Reviewing a minibinder against the tubulin beta chain

The target, a tubulin beta chain sequence from Protostomia: MREIVHIQAGQCGNQIGAKFWEVISDEHGIEPTGIYNGDSDLQLERINVYYNEASGGKYVPRACLVDLEPGTMDSVRAGPFGQLFRPDNFVFGQSGAGNNWAKGHYTEGAELVDNVLDVVRKEAESCDCLQGFQMTHSLGGGTGSGMGTLLISKIREEYPDRIMNTFSVVPSPKVSDTVVEPYNATLSVHQLVENTDETFCIDNEALYDICFRTLKLSTPNLW

The starting design, a 65-residue minibinder: GLTLREKSEGVYVVEDEDGNILAVLNFRRQTSGLPWENEVIMFDLTDEQIEEIFRMFLKKYKEVN

The site centred on a target strand running from I163 to V169. The binder's fourth strand paired with it through backbone hydrogen bonds, while the binder's helix lay against target I16, K19, F20 and V23, and its third strand reached target D203, A206 and I210. All structures and outcomes here were computed, and none was measured in a lab. Each round made substitutions in the template, meaning the best design up to that point.

Round 1 changed N to I at position 26 and E to K at position 51. Binder N26 had grazed target C201 and D203. E51, on the helix, had rested against target K19 and V23, forming a salt bridge with K19 but lying near the negative E22. Predicted affinity was higher, and this became the template. I26 now packed against target L207, and K51 bridged to target E22, although binder R55 lost its salt bridges. Added hydrophobic contact, relief of charge repulsion or both could explain the gain.

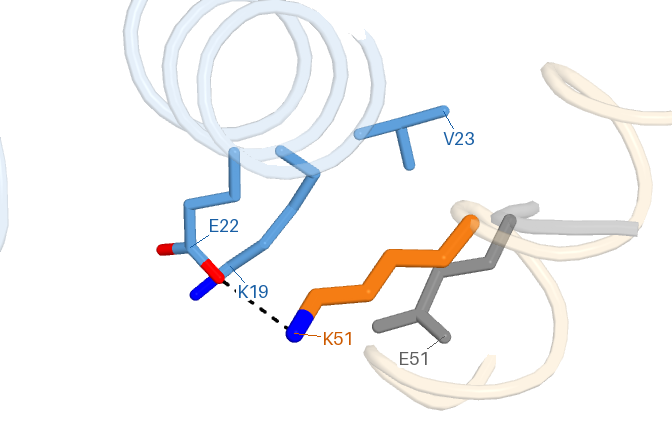
E to K at position 51, with the old side chain gray, the new one orange, and target K19, E22 and V23 blue. The close-ups each come from a single predicted structure, whose polar contacts are dashed; some don't hold up in repeat predictions, and the text doesn't count them.

Round 2 paired R to K at position 28 with M to K at position 42. Binder R28 had made a salt bridge with target D203 and a hydrogen bond with N204; M42 had touched target V169 while its backbone bonded to S168 and V170. Predicted affinity was far lower, and the template stayed. The variant could not be placed reliably, though a charge beside hydrophobic V169 was one plausible cost.

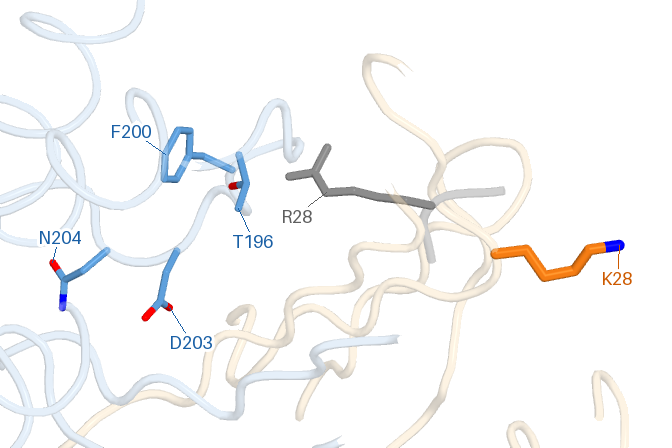
R to K at position 28, near target F200, D203 and N204.

Round 3 changed I back to N at position 26 and K to I at position 51. The old side chains had met target L207 and target K19, E22 and V23, respectively. The pair gave much lower predicted affinity and was dropped. The binder shifted, N26 found no stable partner, and I51 kept its packing without the salt bridge. Either loss may have contributed.

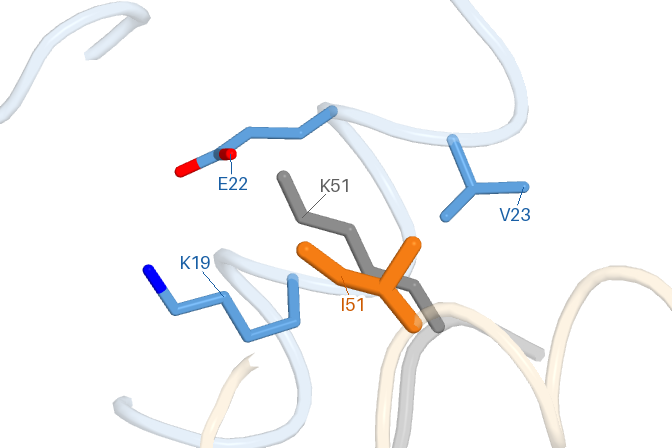
K to I at position 51, beside target K19, E22 and V23.

Round 4 made one substitution, M to S at position 42, where methionine had leaned on target V169. Predicted affinity fell sharply, so methionine stayed. Serine preserved the backbone bonds to target S168 and V170 but lost the V169 contact, suggesting that strand pairing here needed the support of a hydrophobic side chain.

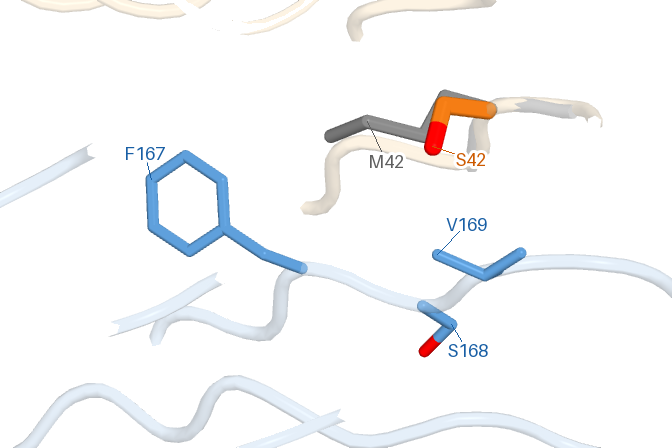
M to S at position 42, with target F167, S168 and V169.

Round 5 combined R to S at position 29, M to I at position 42 and F to M at position 57. Binder R29 had brushed target F200, M42 had contacted V169, and F57 had covered target N165 and F167. With far lower predicted affinity, the variant was set aside. No dependable pose emerged. Branched isoleucine may have fitted poorly in place of flexible methionine, but its effect was not isolated.

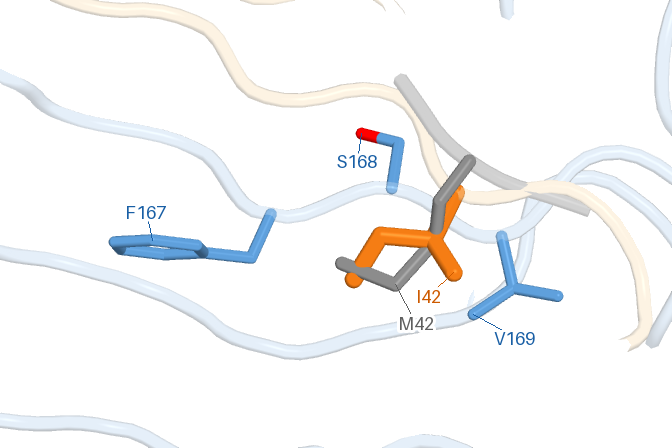
M to I at position 42, alongside target F167, S168 and V169.

Round 6 tried R to K at position 28, M to V at position 42 and L to K at position 58. On the target, the arginine had engaged D203 and N204, the methionine V169, and the leucine F20 and Y50. Predicted affinity was much lower, leaving the template unchanged. The binder's placement was uncertain; shorter reach at 42 and a charge at hydrophobic position 58 were among the possible causes.

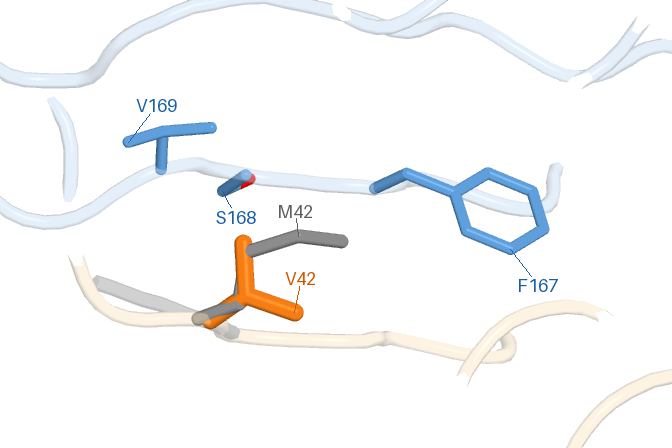
M to V at position 42, facing target F167, S168 and V169.

Round 7 changed T to S at position 31, a loop residue that had lightly touched target F200. Predicted affinity rose, and serine was carried forward. It only skimmed target T199, so the contacts did not explain the gain.

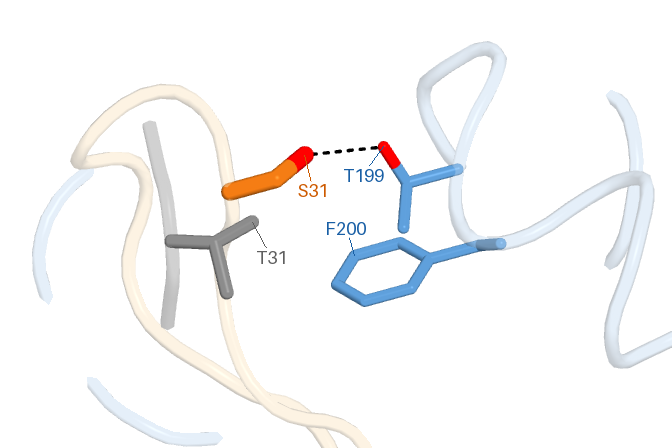
T to S at position 31, near target T199 and F200.

Round 8 changed N to Q at position 65, the binder's last residue, which had grazed target I163. Predicted affinity was about the same, and the template kept asparagine. The longer glutamine formed a hydrogen bond with target Q131, while binder R28 lost one to the backbone of target F200. These may have offset each other, or a bond at a mobile chain end may have been worth little.

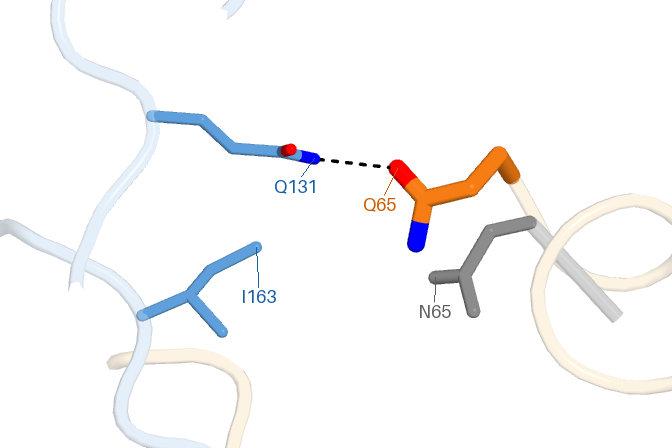
N to Q at position 65, with target Q131 and I163.

Round 9 joined N to R at position 38 with I to V at position 50. Binder N38 had paired with the backbone of target M164 and T166 and hydrogen-bonded to N165; I50 had rested on target I16 and K19. Predicted affinity was lower, and neither was kept. R38 retained the pairing but lay against N165 without the hydrogen bond, while V50 kept the same partners. The missing bond or valine's smaller bulk may have outweighed a new bond from binder S31 to target D197.

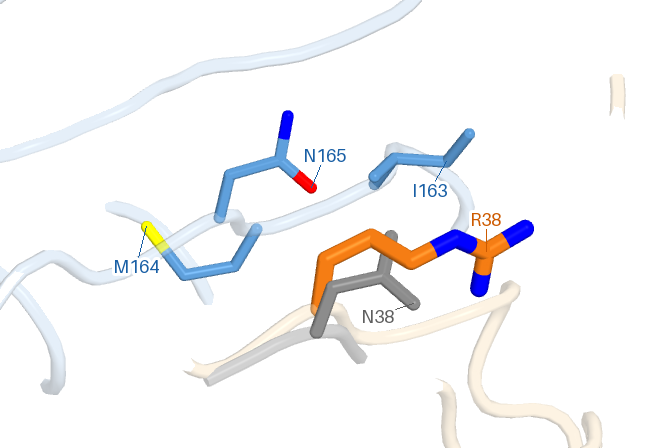
N to R at position 38, beside target I163, M164 and N165.

Round 10 introduced I to H at position 26, I to D at position 41 and F to M at position 54. Both isoleucines had touched target L207, with I41 also reaching C211. Binder F54 had sat among target I16, K19, F20, V23 and F167. Predicted affinity dropped steeply, and the template stood. There was no trustworthy pose to inspect, but polar side chains probably suited the hydrophobic L207 patch poorly, and losing the ring may have added to the cost.

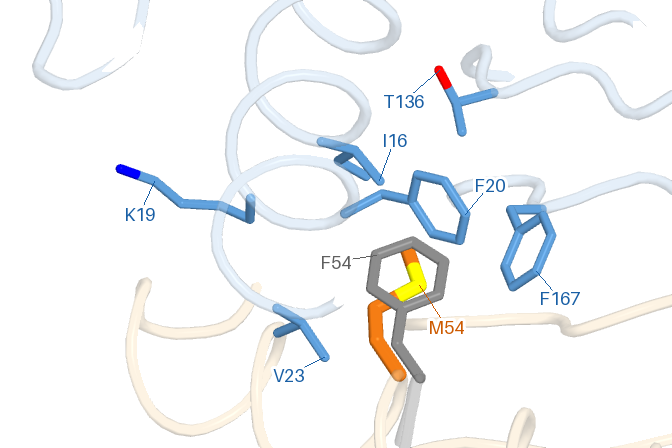
F to M at position 54, among target I16, K19, F20, V23 and F167.

Round 11 changed K to P at position 51 and F to W at position 54. Both helix residues had contacted target K19 and V23, with the lysine bridging to E22 and the phenylalanine extending to I16, F20 and F167. Far lower predicted affinity ruled the pair out. The binding arrangement was unresolved. Proline could have distorted the helix while removing the salt bridge, and tryptophan could have crowded the pocket.

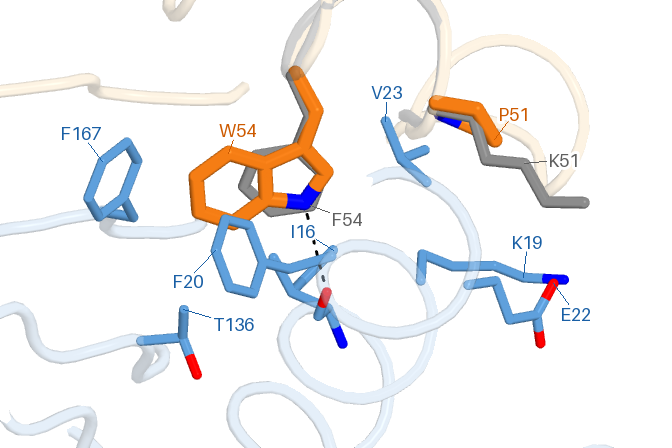
F to W at position 54 and K to P at position 51, with target K19, F20, E22, V23 and F167.

Round 12 altered the pairing strand, with E to F at position 39 and V to T at position 40. Binder E39 had brushed target T166, N204 and L207; V40 had bonded to the backbone of target T166 and S168 and packed against F167. Predicted affinity was much lower, and both were discarded. The binder moved, leaving only glancing contacts at both positions, and binder E37 lost its salt bridge to target R156. Either the bulky ring or the new hydroxyl may have unsettled the pairing.

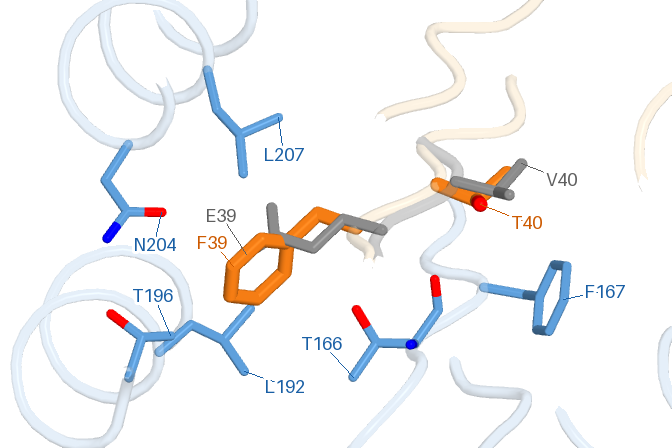
E to F at position 39 and V to T at position 40, near target T166, F167, N204 and L207.

Round 13 tested R to K at position 28 alone. Arginine had lain against target F200 and D203, bridging to D203 and hydrogen-bonding to N204 and the F200 backbone. Predicted affinity was far lower, so arginine remained. Lysine kept the packing but none of those polar bonds. Positive charge alone appeared insufficient, probably because arginine's broad guanidinium group can serve several partners at once.

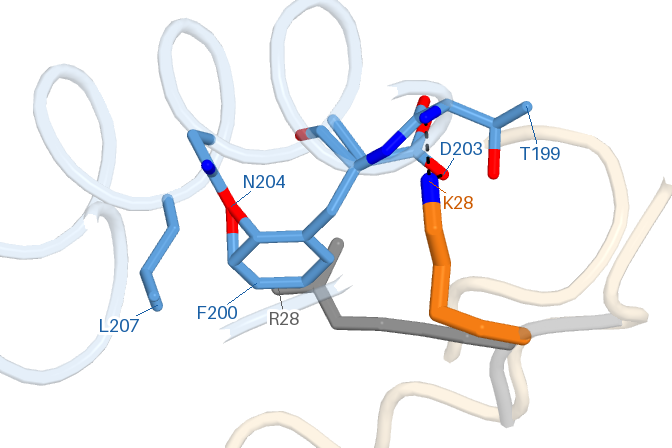
R to K at position 28, surrounded by target T199, F200, D203, N204 and L207.

Round 14 changed F to V at position 54, whose ring had spanned target I16, K19, F20, V23 and F167. This lowered predicted affinity and was not retained. Valine reached only F20 and V23. Although binder M42 gained contact with target I16, the smaller residue probably left the space between the target's helix and strand underfilled.

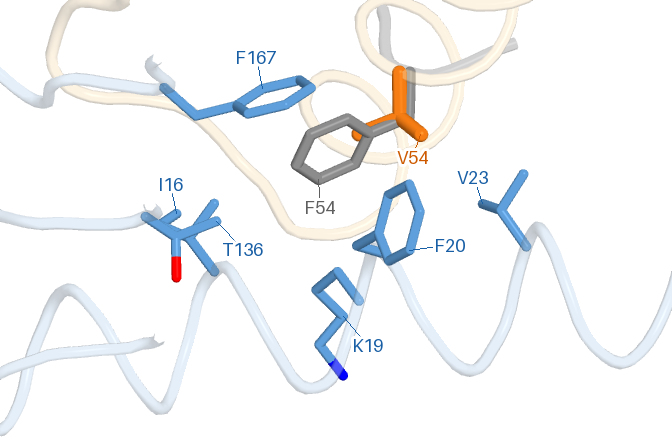
F to V at position 54, facing target I16, K19, F20, V23 and F167.

Round 15 combined S to I at position 31 with N to S at position 38. Binder S31 had skimmed target T199, and N38 had bonded to target M164, N165 and T166. Predicted affinity came out lower, and the template was kept. I31 settled against target F200, while S38 still bonded to N165 and T166 but lost the backbone pairing with M164. Binder R28 also lost its bond to target F200, and L58 its contact with target F20, so the cost may have been spread across the interface.

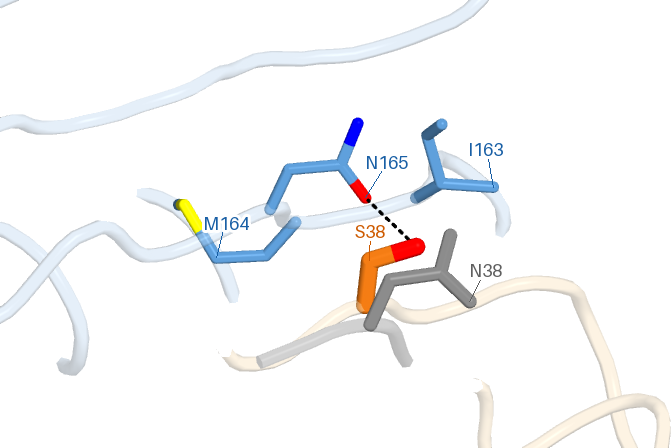
N to S at position 38, with target I163, M164 and N165.

Round 16 made R to K at position 28, E to Y at position 39 and F to L at position 54. On the target, the arginine had held F200, D203 and N204, the glutamate had grazed T166, N204 and L207, and the ring had filled the pocket by F20 and F167. Predicted affinity was much lower, and none was adopted. No reliable pose resulted. Lysine at 28 had been costly alone and might have sufficed here.

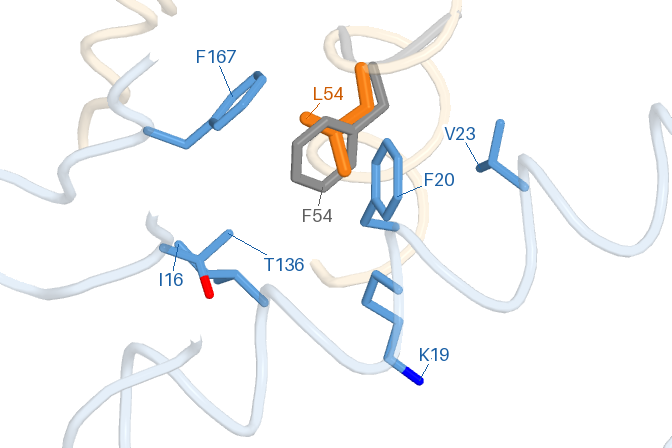
F to L at position 54, laid onto the template's pose, with target I16, K19, F20, V23 and F167.

Round 17 changed R to V at position 28 and F to L at position 57. Binder R28 had bonded to target F200, D203 and N204, and F57 had rested against target F167. Predicted affinity fell far below that of the template, which stayed. The variant had no convincing placement. Valine's side chain cannot make arginine's polar bonds, a likely cost, while the leucine's share remained unknown.

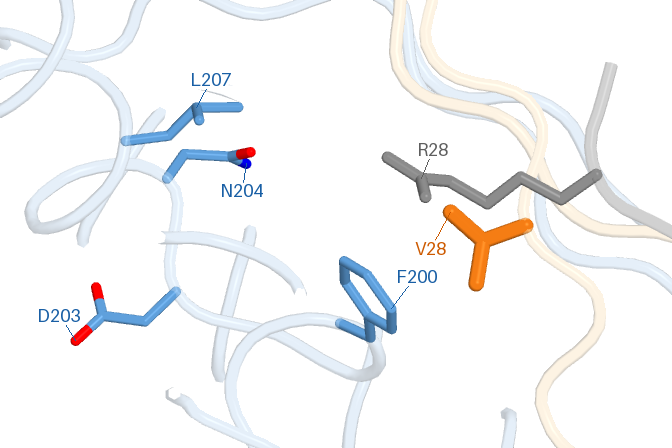
R to V at position 28, near target F200, D203, N204 and L207.

Round 18 brought together S to E at position 8, Q to D at position 30 and E to D at position 37. Binder S8 and Q30 had lacked stable target contacts, while E37 had bridged to target R156. Predicted affinity was higher, and all three entered the template. E8 grazed target A206, and D30 lay against target F200. D37 kept the salt bridge and added packing and a hydrogen bond to the backbone of target M164. Nearby, binder W36 took over from P35 against target D161 and R162. The shorter acid may have seated the strand more closely, but no single substitution could be credited.

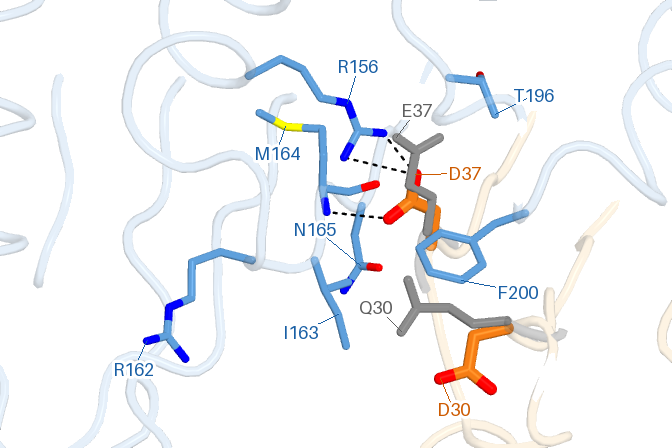
E to D at position 37 and Q to D at position 30, with target R156, R162, M164 and F200.

That design was the best overall, with a confidently modelled interface and far higher predicted affinity than the start. It carried E8, I26, D30, S31, D37 and K51.

The final sequence: GLTLREKEEGVYVVEDEDGNILAVLIFRRDSSGLPWDNEVIMFDLTDEQIKEIFRMFLKKYKEVN

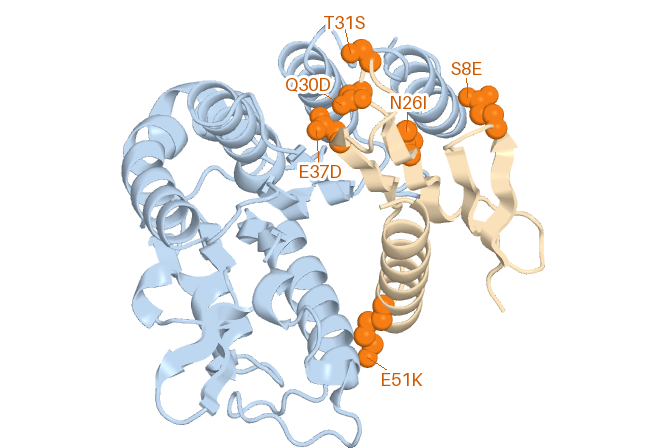
The whole final complex, with the target pale blue, the binder pale orange and the side chains that differ from the start as orange spheres.

The predictions favored a binder strand paired with the target's strand and supported by matching side chains: an acid at 37 for target R156, asparagine at 38 for N165, valine at 40 against F167 and methionine at 42 against V169. On one flank, they favored arginine at 28 for target D203 and N204, with hydrophobic residues at 26 and 41 over L207. On the other, they favored phenylalanine at 54 between the target's helix and F167, hydrophobic neighbours at 50, 57 and 58, and lysine at 51 facing target E22.

Single substitutions gave the clearest support to binder R28, M42 and F54, and to the unexplained preference for serine over threonine at 31; the other preferences rested on combined substitutions and modelled contacts. The predictions argued against replacing R28, even with lysine, and against shrinking the side chains at 42 or 54. More tentatively, they disfavored polar groups on the hydrophobic patches, proline in the helix, and substitutions that loosened the strand pairing.